# Shaping a minibinder against a LuxR-type domain

The target is an HTH luxR-type domain-containing protein from Enterobacteriaceae, possibly just one domain of it.

Target sequence: MTKAYNLNVLRNLFPELTKMQIEVSALYSLGCTYEVIADIHHISPNTVRSHLRESTKALNVDGHESLRAVFLLRTHIHILEKVTK

The site is a largely helical stretch near its C-terminus, with nonpolar side chains among polar and charged ones, and a short loop at one end. The binder has 92 residues and approaches with its first and third helices and its tail.

Starting binder: MSDEEKDLIKALLKSLLATIKIVKKVLKRILKKDNEFKTPAAREAIERLDGYEKVITALLKSDDPNKDEAIKVIKEVLEDLKDIVDEFIHNQ

In silico complex, binder last:
């Protein structure tokens, strides 16, 4: 419980997304800018934007704010289940 | 409630508050697009989310919040957020 998220857990929560899409979406949901995400993964901000766009398609939502909402919702439901069980 | 449990619950409440603000932002965008069929339901959802923000803020300001009450609030809010996301945010 000391780590905020675990990649294996996130892959189970988001089977629709690739590993890179999960990592980019997780950072975006935490409030990181495209530039910060790009620096962390050594990619361009345009590539970050593309990952986010493909993630919205995979999750069947419109726009990056809807992506963030879905990402946070699924992770919060998971954390709640862990705390109560 | 242990200090670890208190810290976790407060972290959940803060994160949930942030999630509510994001969902409200999306719903307000829907209202701007003037989808008359969904407008009353979206307004009602925003009103419920406003209420949840007040309850969560009060819990965060409490020095010694009741664990069972906080978990009940968190569970209720997450269930309603799931319904809101399913209705308004996922493409149908």
């Amino acid at each position: 419980m000391t780590k905020a998220y675990n990649l294996n857990v996130l892959r189970n929560l988001f089977p629709e997304l690739t590993k890179m899409q999960i990592e980019v979406s997780a950072l975006y949901s935490l409030g990181c800018t495209y530039e910060v995400i790009a620096d962390i993964h050594h990619i361009s901000p345009n590539t970050v934007r593309s990952h986010l766009r493909e993630s919205t398609k995979a999750l069947n939502v419109d726009g990056h704010e809807s992506l963030r909402a879905v990402f946070l919702l699924r992770t919060h439901i998971h954390i709640l289940e862990k705390v109560t069980k | 409630m242990s200090d670890e449990e208190k810290d976790l619950i407060k972290a959940l409440l803060k994160s949930l508050l942030a999630t509510i603000k994001i969902v409200k932002k999306v719903l307000k965008r829907i209202l701007k697009k003037d989808n008359e069929f969904k407008t009353p339901a979206a307004r009602e959802a925003i009103e419920r989310l406003d209420g949840y923000e007040k309850v969560i803020t009060a819990l965060l300001k409490s020095d010694d919040p009741n664990k069972d009450e906080a978990i009940k609030v968190i569970k209720e809010v997450l269930e309603d957020l799931k319904d809101i996301v399913d209705e308004f945010i996922h493409n149908q």

Every structure and outcome here is computed, with nothing measured in a laboratory. Each mutant is made from, and compared with, the best design so far, called the reference.

## H90Y

Would you rate H90Y as positive, negative or null for predicted affinity? Positive, most likely. In the binder's tail, histidine hydrogen-bonds to the backbone of target L59 and rests on V61 and V70. Tyrosine keeps both valines and trades that bond for one to target R74, plausibly thanks to its longer reach. This mutant becomes the reference.

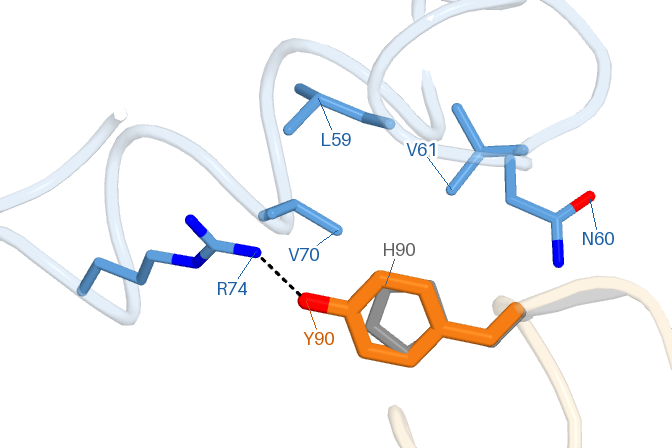
H90Y beside target L59, N60, V61, V70 and R74, with the old side chain gray, the new one orange and target residues blue. Throughout, dashed lines are the polar contacts of just the one model drawn; only those that persist from model to model count as bonds in the text.

## N91K

True or false: N91K would boost predicted affinity? False; it stays about level, and the reference stands. The tail's asparagine hydrogen-bonds to target N60 and D62. Lysine gives up those side-chain bonds for a salt bridge to D62, apparently an even trade, while the binder's backbone still holds N60.

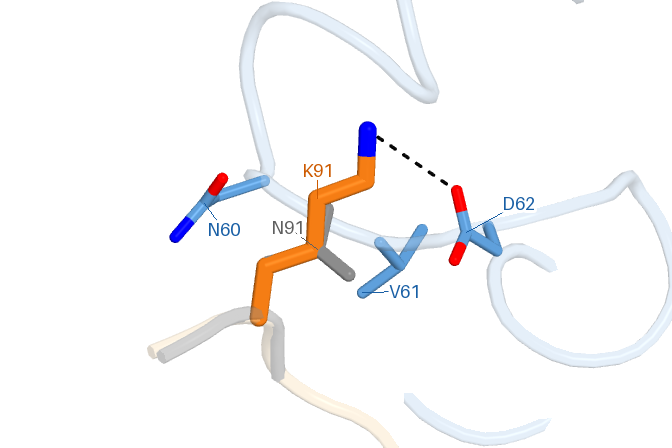
N91K with target N60, V61 and D62.

## E79D

What is your best estimate: does E79D strengthen, weaken or preserve binding? Preserves it, by this estimate. Neither acid makes lasting contact with the target from this spot on the third helix, so shortening it probably matters little. The reference is unchanged.

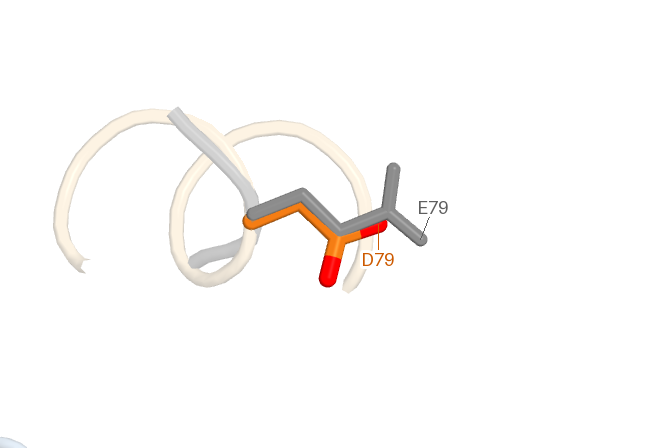
E79D, with no target residue near enough to draw.

## S15G

Does S15G affect how the binder binds? It seems to: predicted binding improves greatly. Serine, in the first helix, leans on target H76 and hydrogen-bonds to it, whereas glycine hardly grazes it. Lost contacts do not explain a gain, and glycine usually destabilises helices, but removing the side chain may let the two surfaces settle together. This is the new reference.

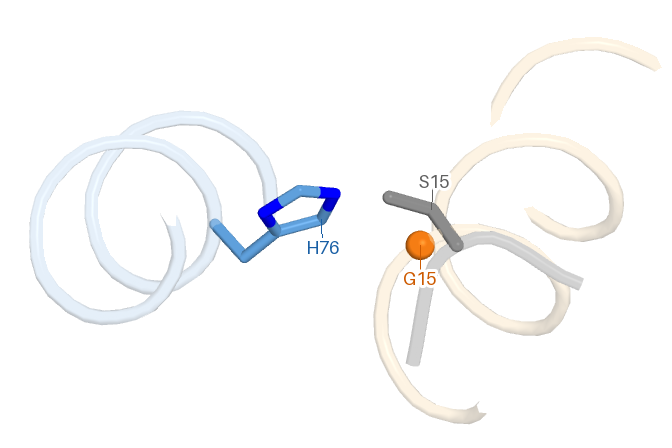
S15G with target H76.

## T19N, K25R and D34A

How do T19N, K25R and D34A together alter recognition of the target? Predicted recognition is essentially unchanged. In the first helix, N19 touches target L72 as threonine does and adds a hydrogen bond to the backbone of A69. R25 keeps lysine's salt bridge to target E65 but loses its packing there, while binder I22 gains some. Loop position 34 stays clear of the target. Small effects could be cancelling, and none of the three is kept.

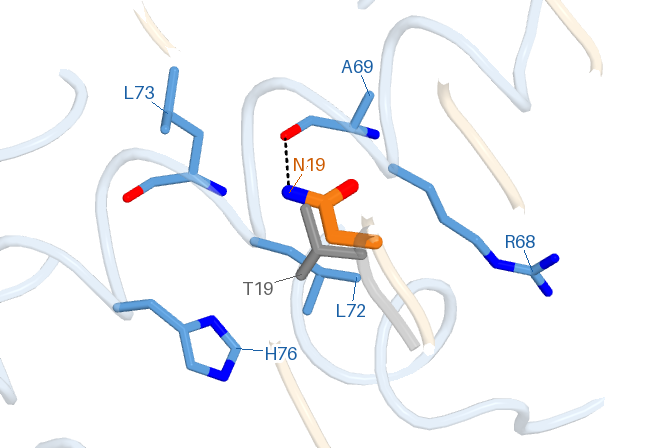
T19N with target R68, A69, L72, L73 and H76.

## T19I

In short, what is the expected effect of T19I on binding? Next to none. Isoleucine extends threonine's contact with target L72 to include H76, while binder I22 takes over from V26 in packing against target E65. The extra nonpolar contact seems insufficient alone, and the reference stands.

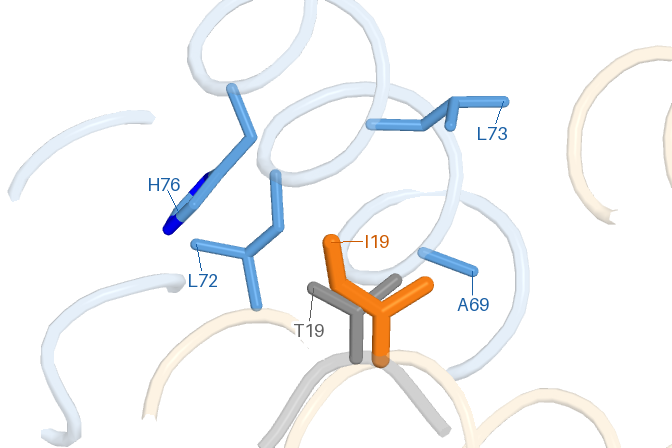
T19I with target A69, L72, L73 and H76.

## L8F, L12V and Y90W

Are L8F, L12V and Y90W together positive, negative or null for predicted affinity? Strongly negative, most likely. In the reference, L8 meets target V83, L12 nestles among H76, I79, L80 and V83, and Y90 bridges V61, V70 and R74. The mutant cannot be placed on the target with any confidence, so there are no new contacts to read and no single substitution to blame. It is dropped.

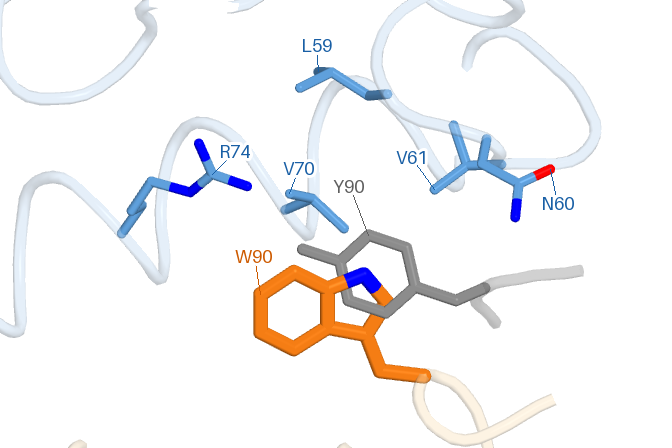
Y90W with target L59, N60, V61, V70 and R74.

## N91K with G15 in place

True or false: N91K would raise the predicted affinity of this reference? False; it stays level. Lysine again swaps asparagine's side-chain hydrogen bonds for a salt bridge to target D62, leaving the backbone bonds to N60 intact. N91 stays.

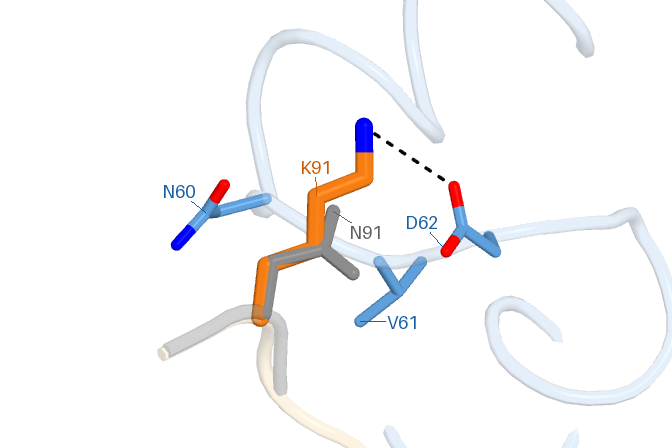
N91K with target N60, V61 and D62.

## N91I

Would you estimate that N91I strengthens, weakens or preserves binding? Preserves it, by this estimate. Isoleucine's side chain cannot hydrogen-bond, yet it lies against target N60, V61 and D62, and the backbone bonds to N60 survive. That suggests the main chain does most of the work here. The reference stands.

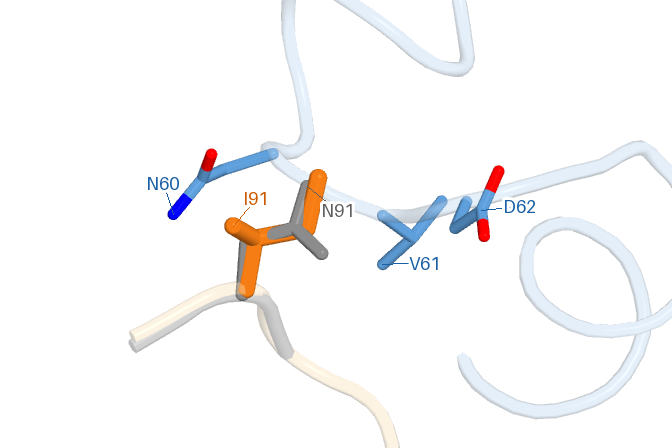
N91I with target N60, V61 and D62.

## I71L

Does I71L affect binding? It doesn't appear to in the prediction. Both isomers reach target T84 from the third helix, so branching seems unimportant, although binder L12 loses touch with target H76. I71 is retained.

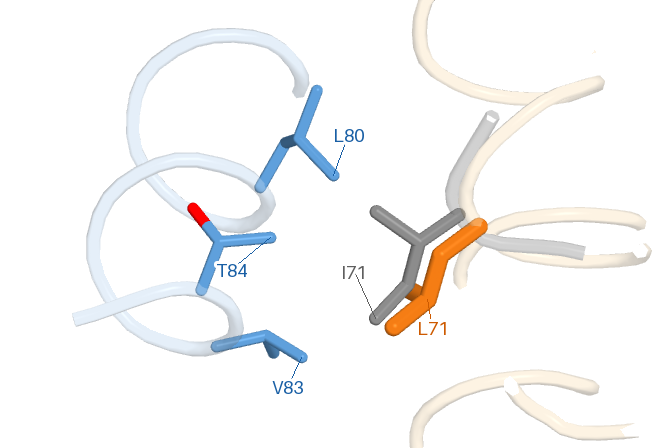
I71L with target L80, V83 and T84.

## L12H

How does L12H alter recognition? Predicted recognition worsens sharply. Of leucine's target partners, H76, I79, L80 and V83, histidine keeps only I79. Binder L8 also leaves target V83, I71 leaves T84, and K25 loses its salt bridge to E65, though binder K82 picks up I77. A polar ring probably suits this greasy patch poorly and unsettles the wider interface. L12 stays.

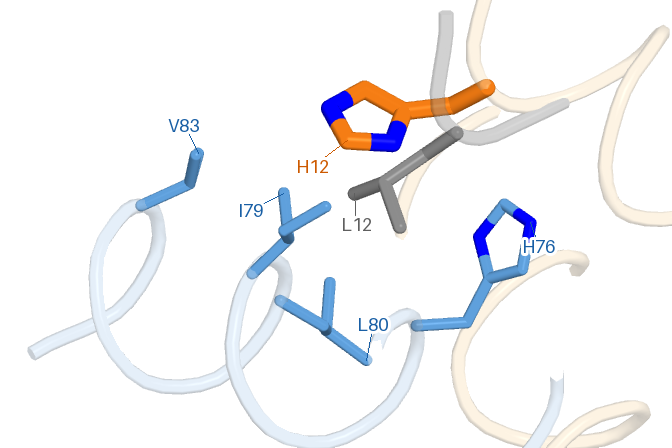
L12H with target H76, I79, L80 and V83.

## Y90H

Briefly, what should Y90H do to binding? It is expected to diminish it greatly. Histidine touches only target V61, giving up V70 and the hydrogen bond to R74, and binder L12 slips off target H76. This reversal supports the idea that tyrosine's reach matters, and the reference keeps Y90.

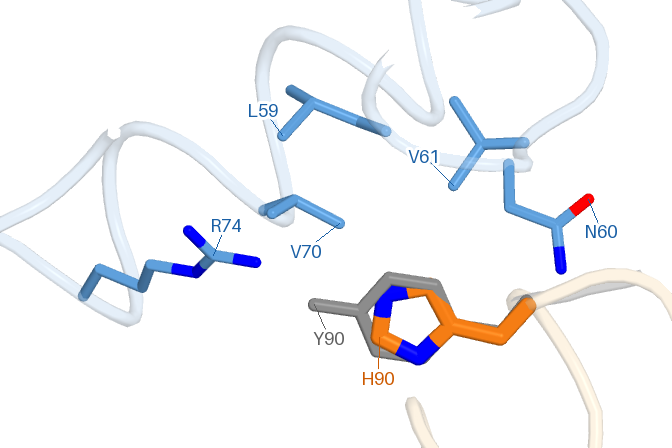
Y90H with target L59, N60, V61, V70 and R74.

## A18E, T19I and V26I

How would you rate A18E, T19I and V26I together for predicted affinity? Positive, most likely. All lie in the first helix. Where alanine has no lasting contact, E18 forms a salt bridge with target R68. I19 adds target H76 to L72, I26 adds S66 to E65, and binder I22 gains E65. Since T19I alone changes little, the benefit presumably needs at least one of the others, but we cannot say which. All three enter the reference.

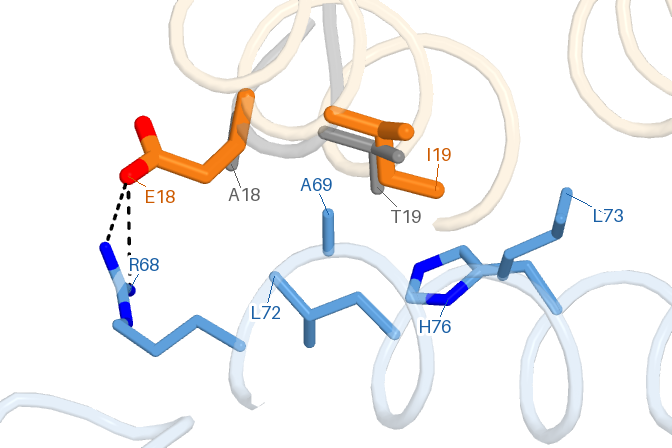
T19I and A18E with target R68, A69, L72, L73 and H76.

## I9F

True or false: I9F would boost predicted affinity? False; it holds level. Neither isoleucine nor the larger ring engages the target steadily from this first-helix position, so the added bulk probably goes unused. I9 stays.

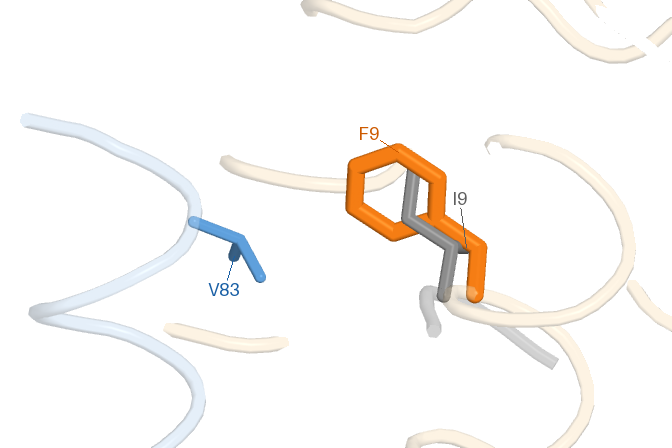
I9F with target V83.

## A11K

By your estimate, does A11K strengthen, weaken or preserve binding? Preserves it, as modelled. Alanine only brushes target H76 from the first helix, and lysine does no more, finding no partner for its charge. The reference stands.

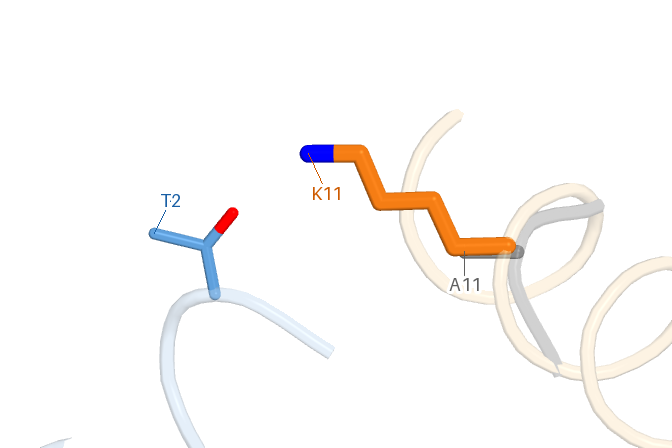
A11K with target T2.

## N91K with E18, I19 and I26 in place

Does N91K affect binding in this setting? The prediction suggests not. A salt bridge to target D62 replaces asparagine's hydrogen bond to it, and the backbone pairing with N60 persists. N91 is kept.

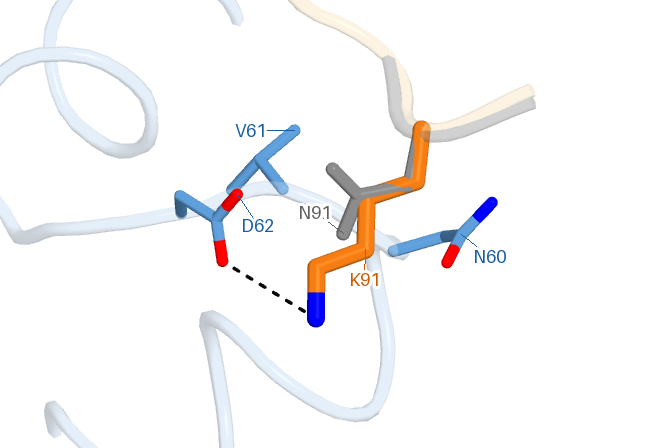
N91K with target N60, V61 and D62.

## L81V

How does L81V alter recognition? It is predicted to stay much the same. From the third helix, both side chains merely skim target L73, which binder K82 now touches. The position seems peripheral, and L81 stays.

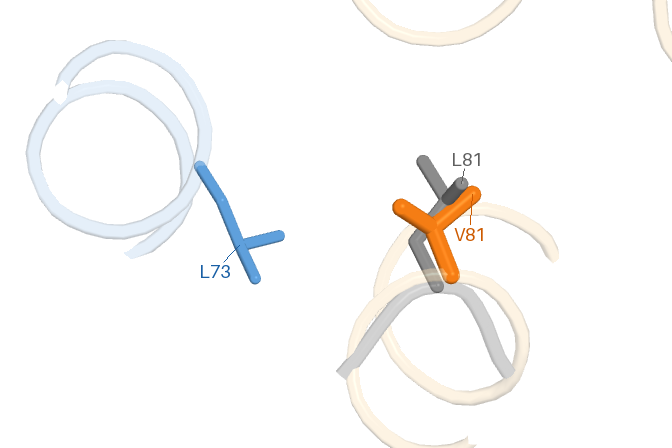
L81V with target L73.

## L12M

In a word or two, what is the expected effect of L12M on binding? Little change. In this reference leucine contacts only target I79, and methionine reaches L80 too. Binder K82 gains target I77, but I71 loses T84 and I74 loses L80. A flexible nonpolar chain seems acceptable where histidine is not, though it does not displace the reference.

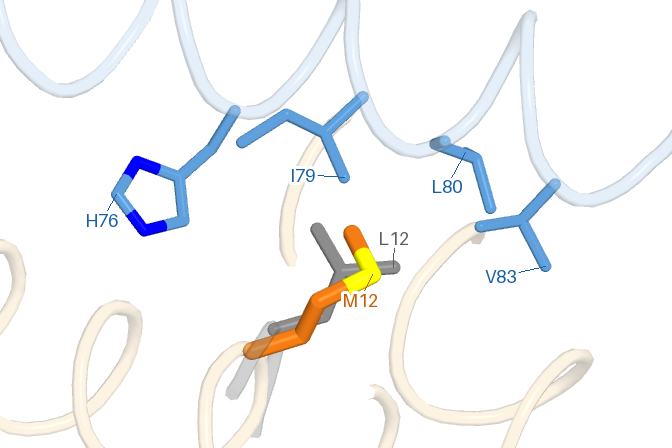
L12M with target H76, I79, L80 and V83.

## The resulting design

The best design carries S15G, A18E, T19I, V26I and H90Y. It is predicted to bind far better than the starting design, with a confidently modelled interface.

Final binder: MSDEEKDLIKALLKGLLEIIKIVKKILKRILKKDNEFKTPAAREAIERLDGYEKVITALLKSDDPNKDEAIKVIKEVLEDLKDIVDEFIYNQ

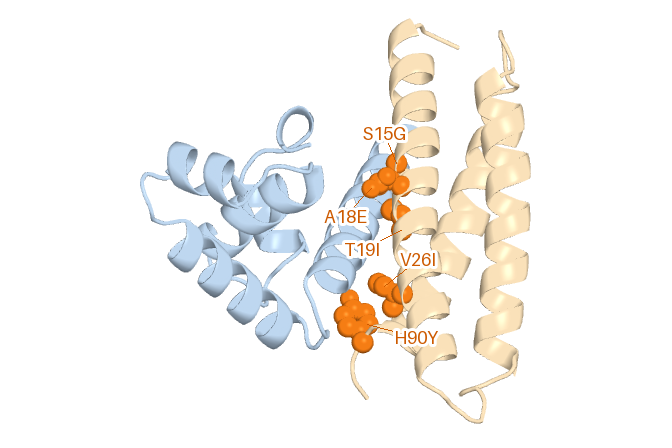
The final complex, with the target pale blue, the binder pale orange and side chains that differ from the start as orange spheres.

## What this target wants

The predictions favor nonpolar side chains along the target's helical face. From the binder's first helix, L8 meets target V83 and L12 meets I79, with methionine also tolerated at 12. From the third, I71 meets T84, I74 and K75 meet L80, L78 covers H76, I77 and L80, V85 meets L73, and I89 meets S66. Of these third-helix contacts, only position 71 has been varied.

Opposite target H76, they favor glycine over serine at binder position 15. Further along, they favor E18, I19 and I26 as a set, pairing an acid with target R68 and laying branched chains, alongside I22, over E65, S66, A69, L72 and H76.

In the tail, they favor tyrosine at 90, resting on target L59, V61 and V70 and hydrogen-bonding to R74. Position 91 seems to need mainly its backbone bonds to target N60, accepting asparagine, lysine or isoleucine.

They argue against histidine at binder positions 12 and 90, and against combining L8F, L12V and Y90W. The substitutions tried at 9, 11, 79 and 81, which have little or no target contact, bring no predicted gain.